# A nanobody against a DUF5335 family protein

The target was a DUF5335 family protein from Acidobacteriota.

Target sequence: MTQTGKRHSWSTFLKFFSQQYQGRKTRIGVFEDGNDYWLESGLPLTGIDIDTHSDEPEVEIILGSFTHRVVNVRSITIHFSQSGEEDGIDVTSFDGKNTILRFEDV

Starting nanobody, numbered sequentially along the chain: QVKLEESGGGLVQAGGSLRLSCAASGRPLSDYTMGWFRQTPGKERELVAAIHKIGGVTHYADSVKGRFTISRDNAKSTVYLQMNSLKPEDTAVYYCAAMDGSGRFSYWGPGTQVTVSS

In silico complex, binder last:
């Protein structure tokens, strides 16, 4: 898959994912260099957008009035709960930061 | 109802490779997020890898990251699991599964045995 095709695929996935789970109660956190911390919790998923105009994609996660931007995105992966249910995504940056979005009511 | 059938399992030495295939029929593969699970006797099934129906977005268990690759070919109605650098602890029955609309894996193949000898 080409770099341009990969960014299109991510855009399509993120639109579908955010629509499928619109309004779900979430928590969002950042994990880097062995440090884990949660930024927000209990917030409704409103949207996830990707900016594909440059060579370095940016993902914007929108949880009601809270917005978190991930720059220099290297990968986007699905996360699954211990019971095997789709419960979020991980957005990894080239600098090693892993931004995690998790549904709280799964 | 989608029907799933795995193939490609067998006996392999540690450090070796296997490629599992999962053939889907009855419904278009493109309708489904797909996963590979494994189970050893006395333990619950473990999700190994998954690939979303849209965008090729994947998931891997920590124990297989960097060694296993999931892929799909919707035109051939087939999902693959490429397993490299196999270890004895990878020995299990491997199951192909398809996700229902609720976000749960609810359609399962009969499984294929993978045995990794030391």
């Amino acid at each position: 898959m080409t770099q341009t095709g990969k960014r299109h695929s991510w855009s399509t996935f993120l639109k579908f994912f955010s629509q499928q789970y619109q309004g779900r109660k979430t928590r969002i956190g950042v994990f880097e260099d062995g440090n884990d911390y949660w930024l927000e919790s209990g917030l409704p998923l409103t949207g996830i957008d990707i900016d594909t105009h440059s060579d370095e994609p940016e993902v914007e996660i929108i949880l009601g009035s809270f917005t978190h931007r991930v720059v220099n995105v290297r990968s986007i992966t699905i996360h699954f709960s211990q019971s095997g249910e789709e419960d979020g995504i991980d957005v990894t940056s080239f600098d090693g930061k892993n931004t995690i979005l998790r549904f709280e009511d799964v | 109802q989608v029907k799933l059938e795995e193939s490609g399992g067998g006996l392999v030495q540690a450090g070796g490779s296997l490629r599992l295939s999962c053939a889907a029929s009855g419904r278009p593969l493109s309708d489904y997020t797909m996963g590979w699970f494994r189970q050893t006797p006395g333990k619950e099934r473990e999700l190994v890898a998954a690939i979303h129906k849209i965008g090729g977005v994947t998931h891997y268990a920590d124990s297989v990251k960097g060694r296993f690759t999931i892929s799909r070919d919707n035109a051939k109605s087939t999902v693959y699991l490429q397993m490299n650098s196999l270890k004895p602890e990878d020995t299990a029955v491997y199951y192909c599964a398809a996700m229902d609309g609720s976000g749960r894996f609810s359609y399962w193949g009969p499984g294929t045995q993978v045995t990794v000898s030391s």

Every structure and every judgement about binding below came from computation, not from experiment.

## CDR2 at the target's helix and strand

The first variant changed binder Gly55 to Phe and ranked far lower than the starting design, which remained the reference (the best design so far). The glycine, in CDR2, had only grazed Ser9 and Phe13 of the target's helix. With phenylalanine, no reliable complex was predicted. Glycine takes little room and permits backbone angles that other residues disfavor, so the substitution may have crowded the helix or strained the loop.

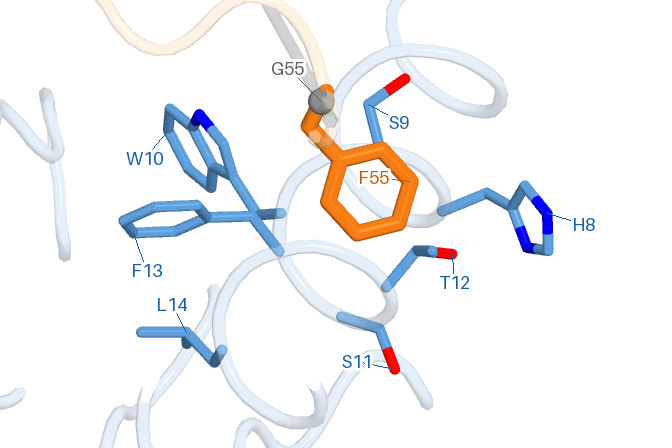
Gly55 to Phe, laid onto the earlier pose near target Ser9, Thr12 and Phe13, with the old side chain in gray, the new one in orange and target residues in blue. These views use one predicted model apiece and draw its polar contacts as dashes; the discussion ignores those that don't recur across predictions.

Changing Val57 to Leu, also in CDR2, gave a variant that ranked higher and became the reference. Valine had rested against target Phe13, Thr77 and Ile78. Leucine kept these contacts and also reached Ile76, plausibly filling the hydrophobic space between helix and strand more fully. Elsewhere, binder His59 gained contact with target His79, and binder Phe105 with target Gly84. Binder Gly103 lost its backbone hydrogen bond to target Glu86, and binder Arg104 its contact with Glu85.

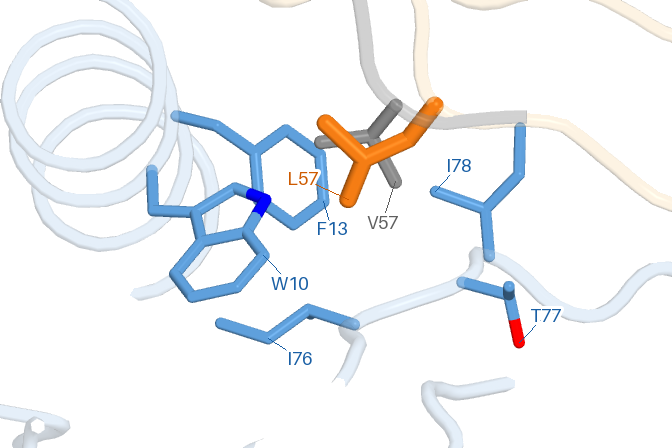
Val57 to Leu, with target Phe13, Ile76, Thr77 and Ile78.

## The CDR3 loop

With binder Met99 changed to Ala, the ranking stayed about level, and the methionine was kept. It had lain against target Phe80, whereas alanine made no lasting contact. Hydrogen bonds appeared elsewhere: from binder His52 to target Glu86, from the binder's Gly101 backbone to target Gln20, and between the backbones of binder Gly103 and target Glu86. These may have offset the lost packing, or the methionine may have contributed little.

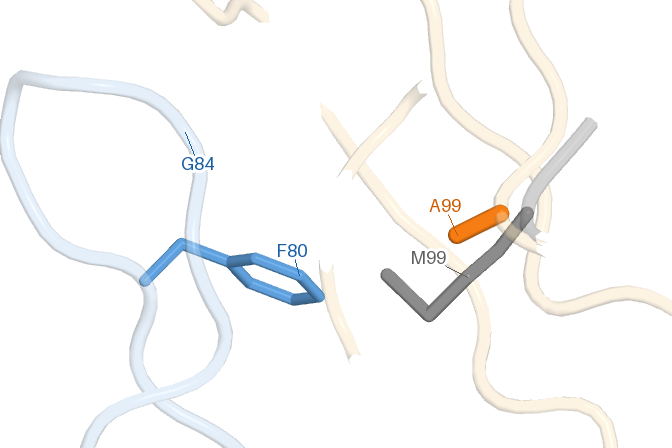
Met99 to Ala, with target Phe80 and Gly84.

The substitution of binder Gly101 to Leu ranked far lower and was dropped. Glycine had no persistent contact with the target, and leucine only brushed Gln20. Binder His59 lost target His79, while binder Met99 and Gly103 engaged target Glu86 and binder Arg104 met Glu85. These shifts did not explain so large a fall. One possibility was that CDR3 needed glycine here to take its shape.

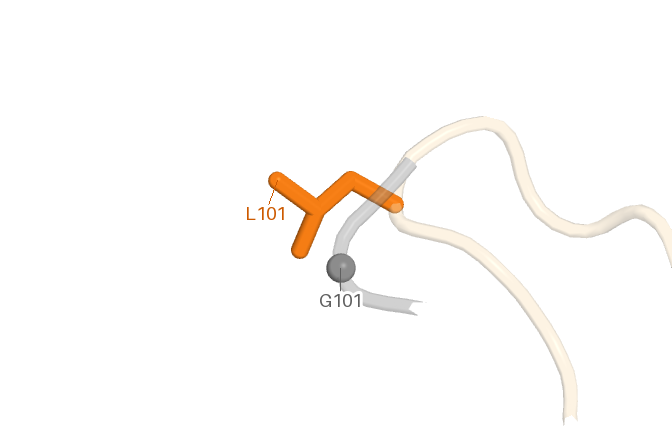
Gly101 to Leu, with no target residue near enough to be drawn.

Next door, Ser102 to Asn ranked lower, so serine stayed. It had made no consistent contact, and asparagine came only marginally within reach of target Arg24. The rest of the interface shifted just as it had with leucine at 101. The longer polar side chain found no firm partner, but the contacts gave no clear reason for the decline.

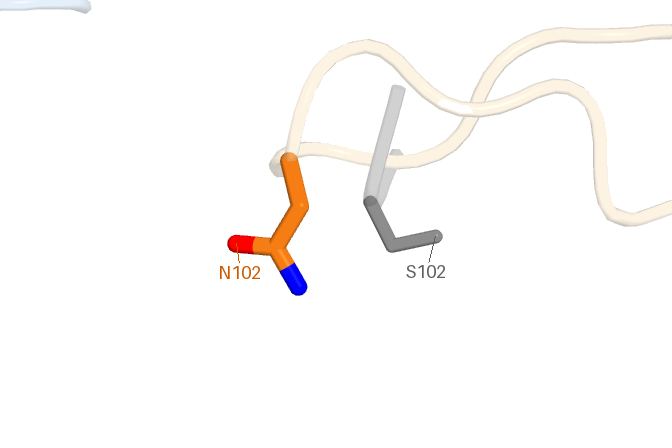
Ser102 to Asn, with no target residue close enough to appear.

## From the hydrophobic patch to the acidic loop

When binder Leu57 was changed to Thr, the variant ranked far lower and was set aside. Leucine had touched target Phe13, Ile76, Thr77 and Ile78, while threonine yielded no dependable binding geometry. Threonine resembles the original valine in shape but carries a hydroxyl in place of a methyl group. The likely problem was a polar group on a largely nonpolar surface, along with a shorter reach than leucine's.

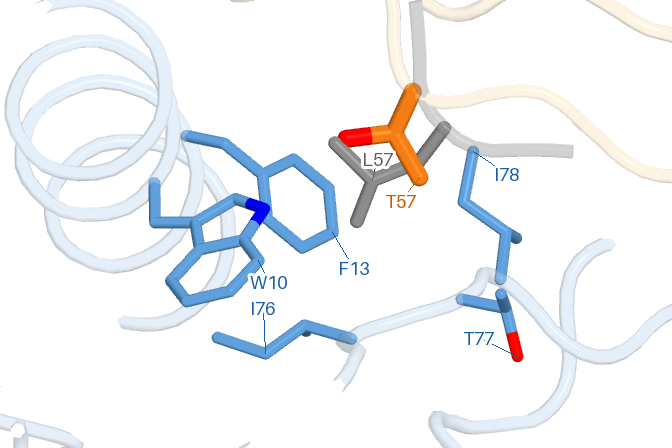
Leu57 to Thr, with target Phe13, Ile76, Thr77 and Ile78.

In CDR3, Gly103 to Ser ranked higher, and this variant, which also carried Leu57, became the reference. The glycine had held no stable contact in the previous reference. Serine lay against target Tyr21, hydrogen-bonded to Glu85 and formed a backbone-to-backbone hydrogen bond with Glu86. Binder Arg104 regained contact with target Glu85, while binder Phe105 lost Gly84. A small hydroxyl group is a good partner for a carboxylate, and it probably helped secure CDR3 against this acidic loop.

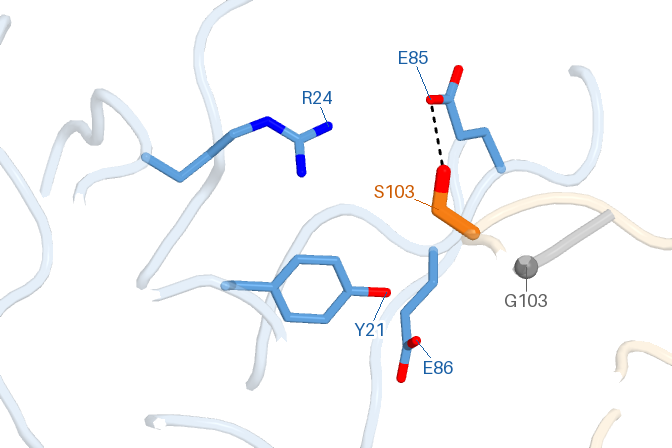
Gly103 to Ser, with target Tyr21, Arg24, Glu85 and Glu86.

## Around the target's Ile78 and Phe80

Binder Ala50 to Met ranked far lower, leaving the reference unchanged. The alanine, at the start of CDR2, had sat directly against target Phe80. With methionine, the complex could not be modelled with confidence. Although methionine often suits aromatic neighbors, the space beside this ring seemed to hold little more than a methyl group.

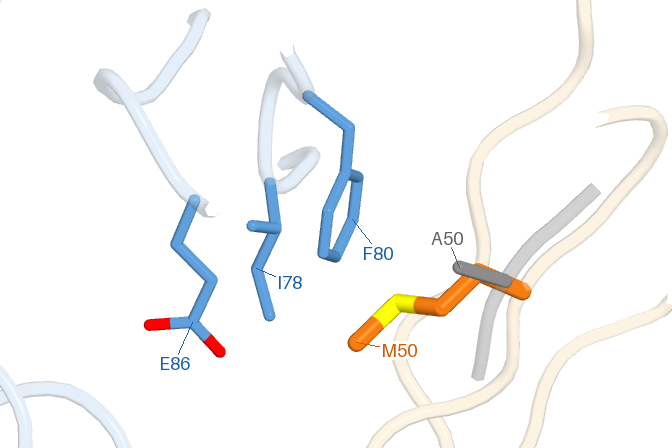
Ala50 to Met, with target Ile78, Phe80 and Glu86.

A lower ranking followed the substitution of Thr58 to Ser in CDR2, and threonine was retained. Its backbone had been hydrogen-bonded to the backbone of target Ile78, whereas serine made only glancing contact with Thr77 and Ile78. A side-chain change had thus cost a main-chain bond. Threonine branches at its beta carbon and favors an extended backbone, which may have kept this segment aligned with the target's strand.

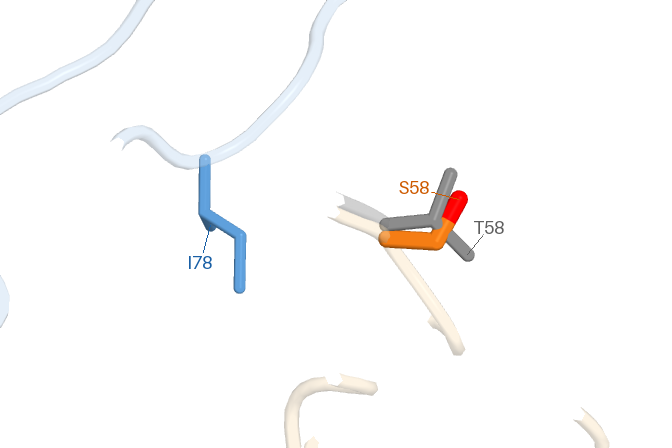
Thr58 to Ser, with target Ile78.

The variant with Phe105 changed to His, in CDR3, ranked far lower and was discarded. Phenylalanine had leaned on target Phe80, and with histidine no trustworthy arrangement of the two proteins emerged. Histidine is aromatic too, but smaller and much more polar, so it was probably a poor partner in the hydrophobic cluster around Phe80.

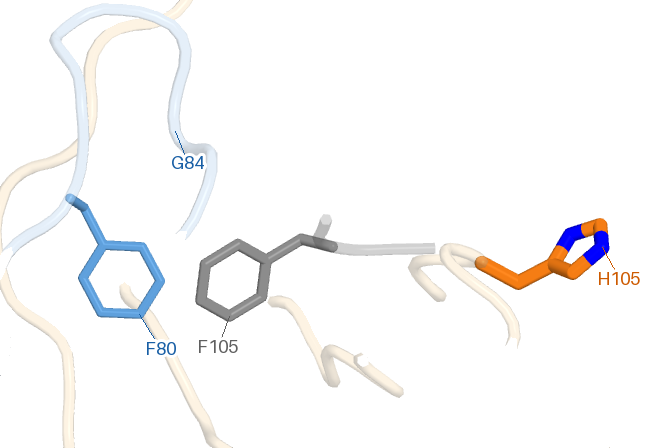
Phe105 to His, laid onto the earlier pose beside target Phe80 and Gly84.

## CDR2 around the target's Phe13

Binder Leu57 to Met ranked far lower, so leucine stayed. In the current reference, leucine contacted target Phe13, Ile76 and Ile78. Methionine kept all of these and extended to Trp10, but neighboring binder Thr58 lost its backbone hydrogen bond to target Ile78. The longer side chain may have pushed CDR2 out of line with the strand, at a cost that extra hydrophobic contact did not repay.

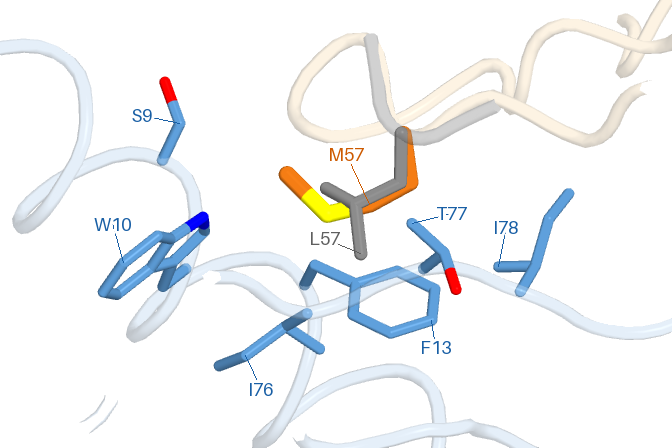
Leu57 to Met, with target Trp10, Phe13, Ile76 and Ile78.

At the same position, Leu57 to Ile ranked lower and was not carried forward. Isoleucine still met target Phe13 and Ile78, but touched Thr77 in place of Ile76, and binder His59 lost target His79. Because leucine and isoleucine are isomers, the difference pointed to shape. Like valine, isoleucine branches close to the backbone, and neither reached Ile76. Leucine appeared to combine that reach with an undisturbed backbone pairing.

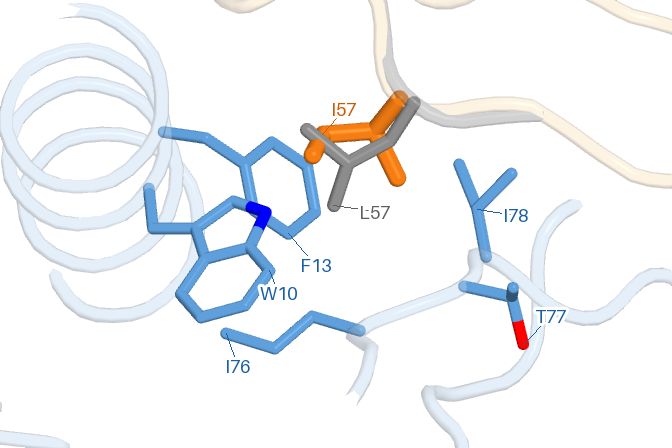
Leu57 to Ile, with target Phe13, Ile76, Thr77 and Ile78.

Changing binder Gly55 to Thr produced a variant that ranked far lower, and glycine remained. It had only skimmed target Ser9, yet with threonine the placement of the nanobody became uncertain. A modest polar residue had now fared as poorly as a large aromatic one. This suggested that the loop depended on glycine's backbone freedom, or had very little room for a side chain.

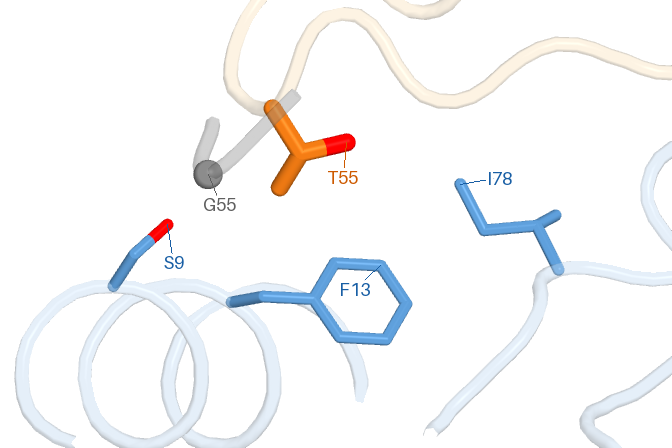
Gly55 to Thr, with target Ser9, Phe13 and Ile78.

His52 to Tyr, also in CDR2, ranked far lower and left the reference as it was. Histidine had nestled among target Phe13, Phe16 and Ile78, whereas tyrosine gave no convincing model of the complex. Such neighbors might ordinarily welcome another aromatic ring, but the longer tyrosine probably did not fit the space between them.

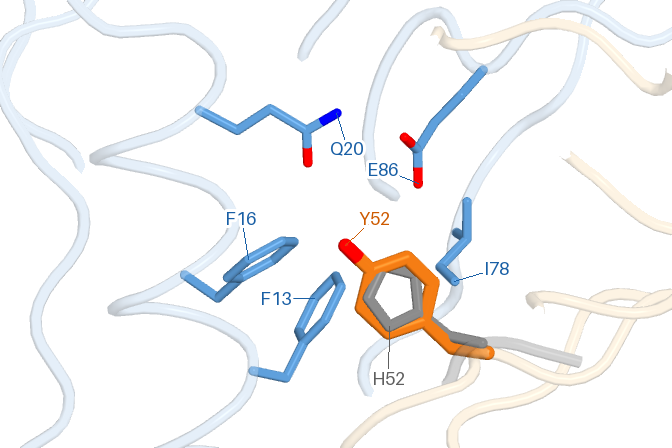
His52 to Tyr, with target Phe13, Phe16, Gln20 and Ile78.

## The acidic loop and Phe80

With binder Ser103 changed to Arg, the design ranked lower, and serine was kept. Serine had touched target Tyr21 and hydrogen-bonded to Glu85 and the Glu86 backbone. Arginine preserved the Tyr21 contact and the backbone pairing, added a hydrogen bond to the Glu86 backbone, and formed salt bridges with target Glu85 and Asp105. It also pressed against target Arg24, bringing like charges together. That repulsion, and the cost of ordering a long side chain, may have outweighed the salt bridges.

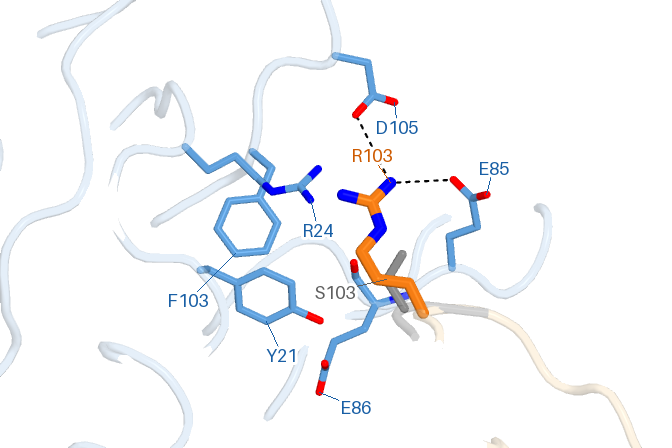
Ser103 to Arg, with target Tyr21, Arg24, Glu85, Glu86 and Asp105.

The substitution of binder Ala50 to Val ranked far lower and was not adopted. Alanine had fitted against target Phe80, while valine left the binding mode unresolved. Valine is only two carbons larger, so this result, together with that for methionine, suggested a tight size limit.

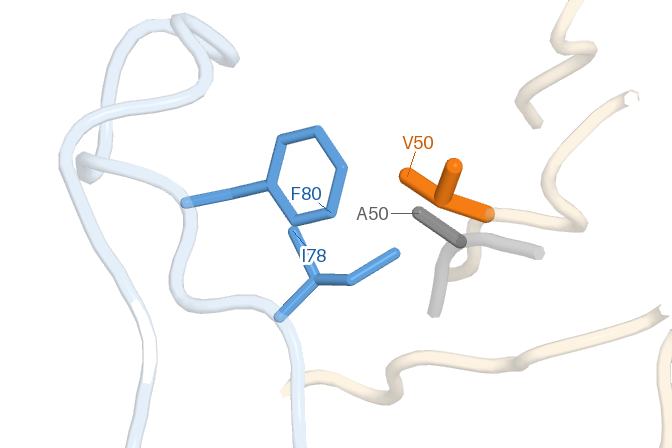
Ala50 to Val, with target Ile78 and Phe80.

Binder Phe105 to Trp ranked about the same as the reference, which kept its phenylalanine. Tryptophan preserved the contact with target Phe80, and also touched Gly84 and hydrogen-bonded to its backbone. Binder Leu47 gained a backbone-to-backbone hydrogen bond with target Gln82, and binder His59 a hydrogen bond to the Phe80 backbone. However, binder Ser103 gave up target Tyr21, Glu85 and Glu86 for a hydrogen bond to Gln20. Gains and losses apparently balanced. Set beside the histidine variant, this implied that the position needed a large, mostly nonpolar ring.

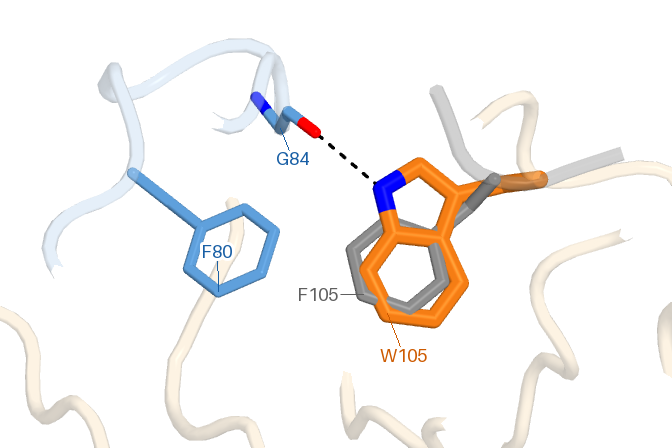
Phe105 to Trp, with target Phe80 and Gly84.

## The whole interface

The best design carried two substitutions, Val57 to Leu and Gly103 to Ser. It ranked far higher than the starting nanobody, and its interface was predicted with confidence.

Final sequence: QVKLEESGGGLVQAGGSLRLSCAASGRPLSDYTMGWFRQTPGKERELVAAIHKIGGLTHYADSVKGRFTISRDNAKSTVYLQMNSLKPEDTAVYYCAAMDGSSRFSYWGPGTQVTVSS

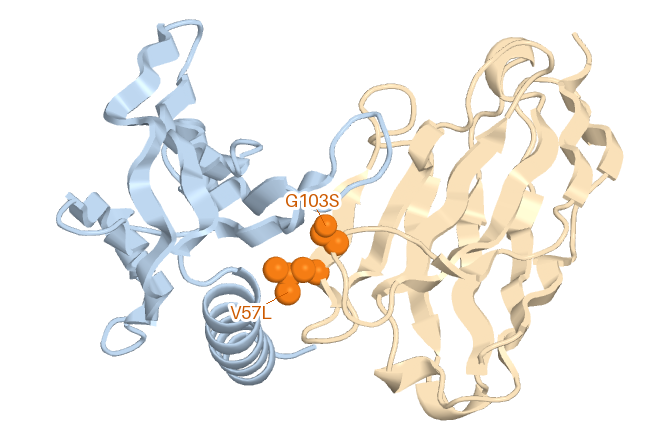
The final complex, with the target in pale blue, the binder in pale orange and the side chains that differ from the start as orange spheres.

The predictions favored a close fit to the hydrophobic surface formed by target Phe13, Phe16, Ile76 and Ile78. Binder His52, Lys53, Ile54 and Leu57 covered it, although Lys53 and Ile54 were never varied. Leucine was preferred at 57 over shorter, longer, beta-branched and polar alternatives, and histidine at 52 over the bulkier tyrosine. Binder Thr58 and His59 hydrogen-bonded to the backbone of target Ile78, and variants that lost the Thr58 bond ranked lower.

Target Phe80 was a second focus, surrounded by binder Leu47, Ala50, His59, Met99 and Phe105. Here the models favored a very small side chain at 50 and phenylalanine or tryptophan at 105, while Met99 could be trimmed with little effect. At the target's Glu85 and Glu86, they favored a small hydrogen-bonding serine at binder position 103, beside Arg104, which formed a salt bridge with Glu85.

The substitutions to avoid, by these predictions, were added bulk at binder positions 50 and 52, polar groups at 57 and 105, and a long positive side chain at 103 near target Arg24. Gly55, Gly101 and Ser102 also appeared best left alone, even though they made little or no contact with the target.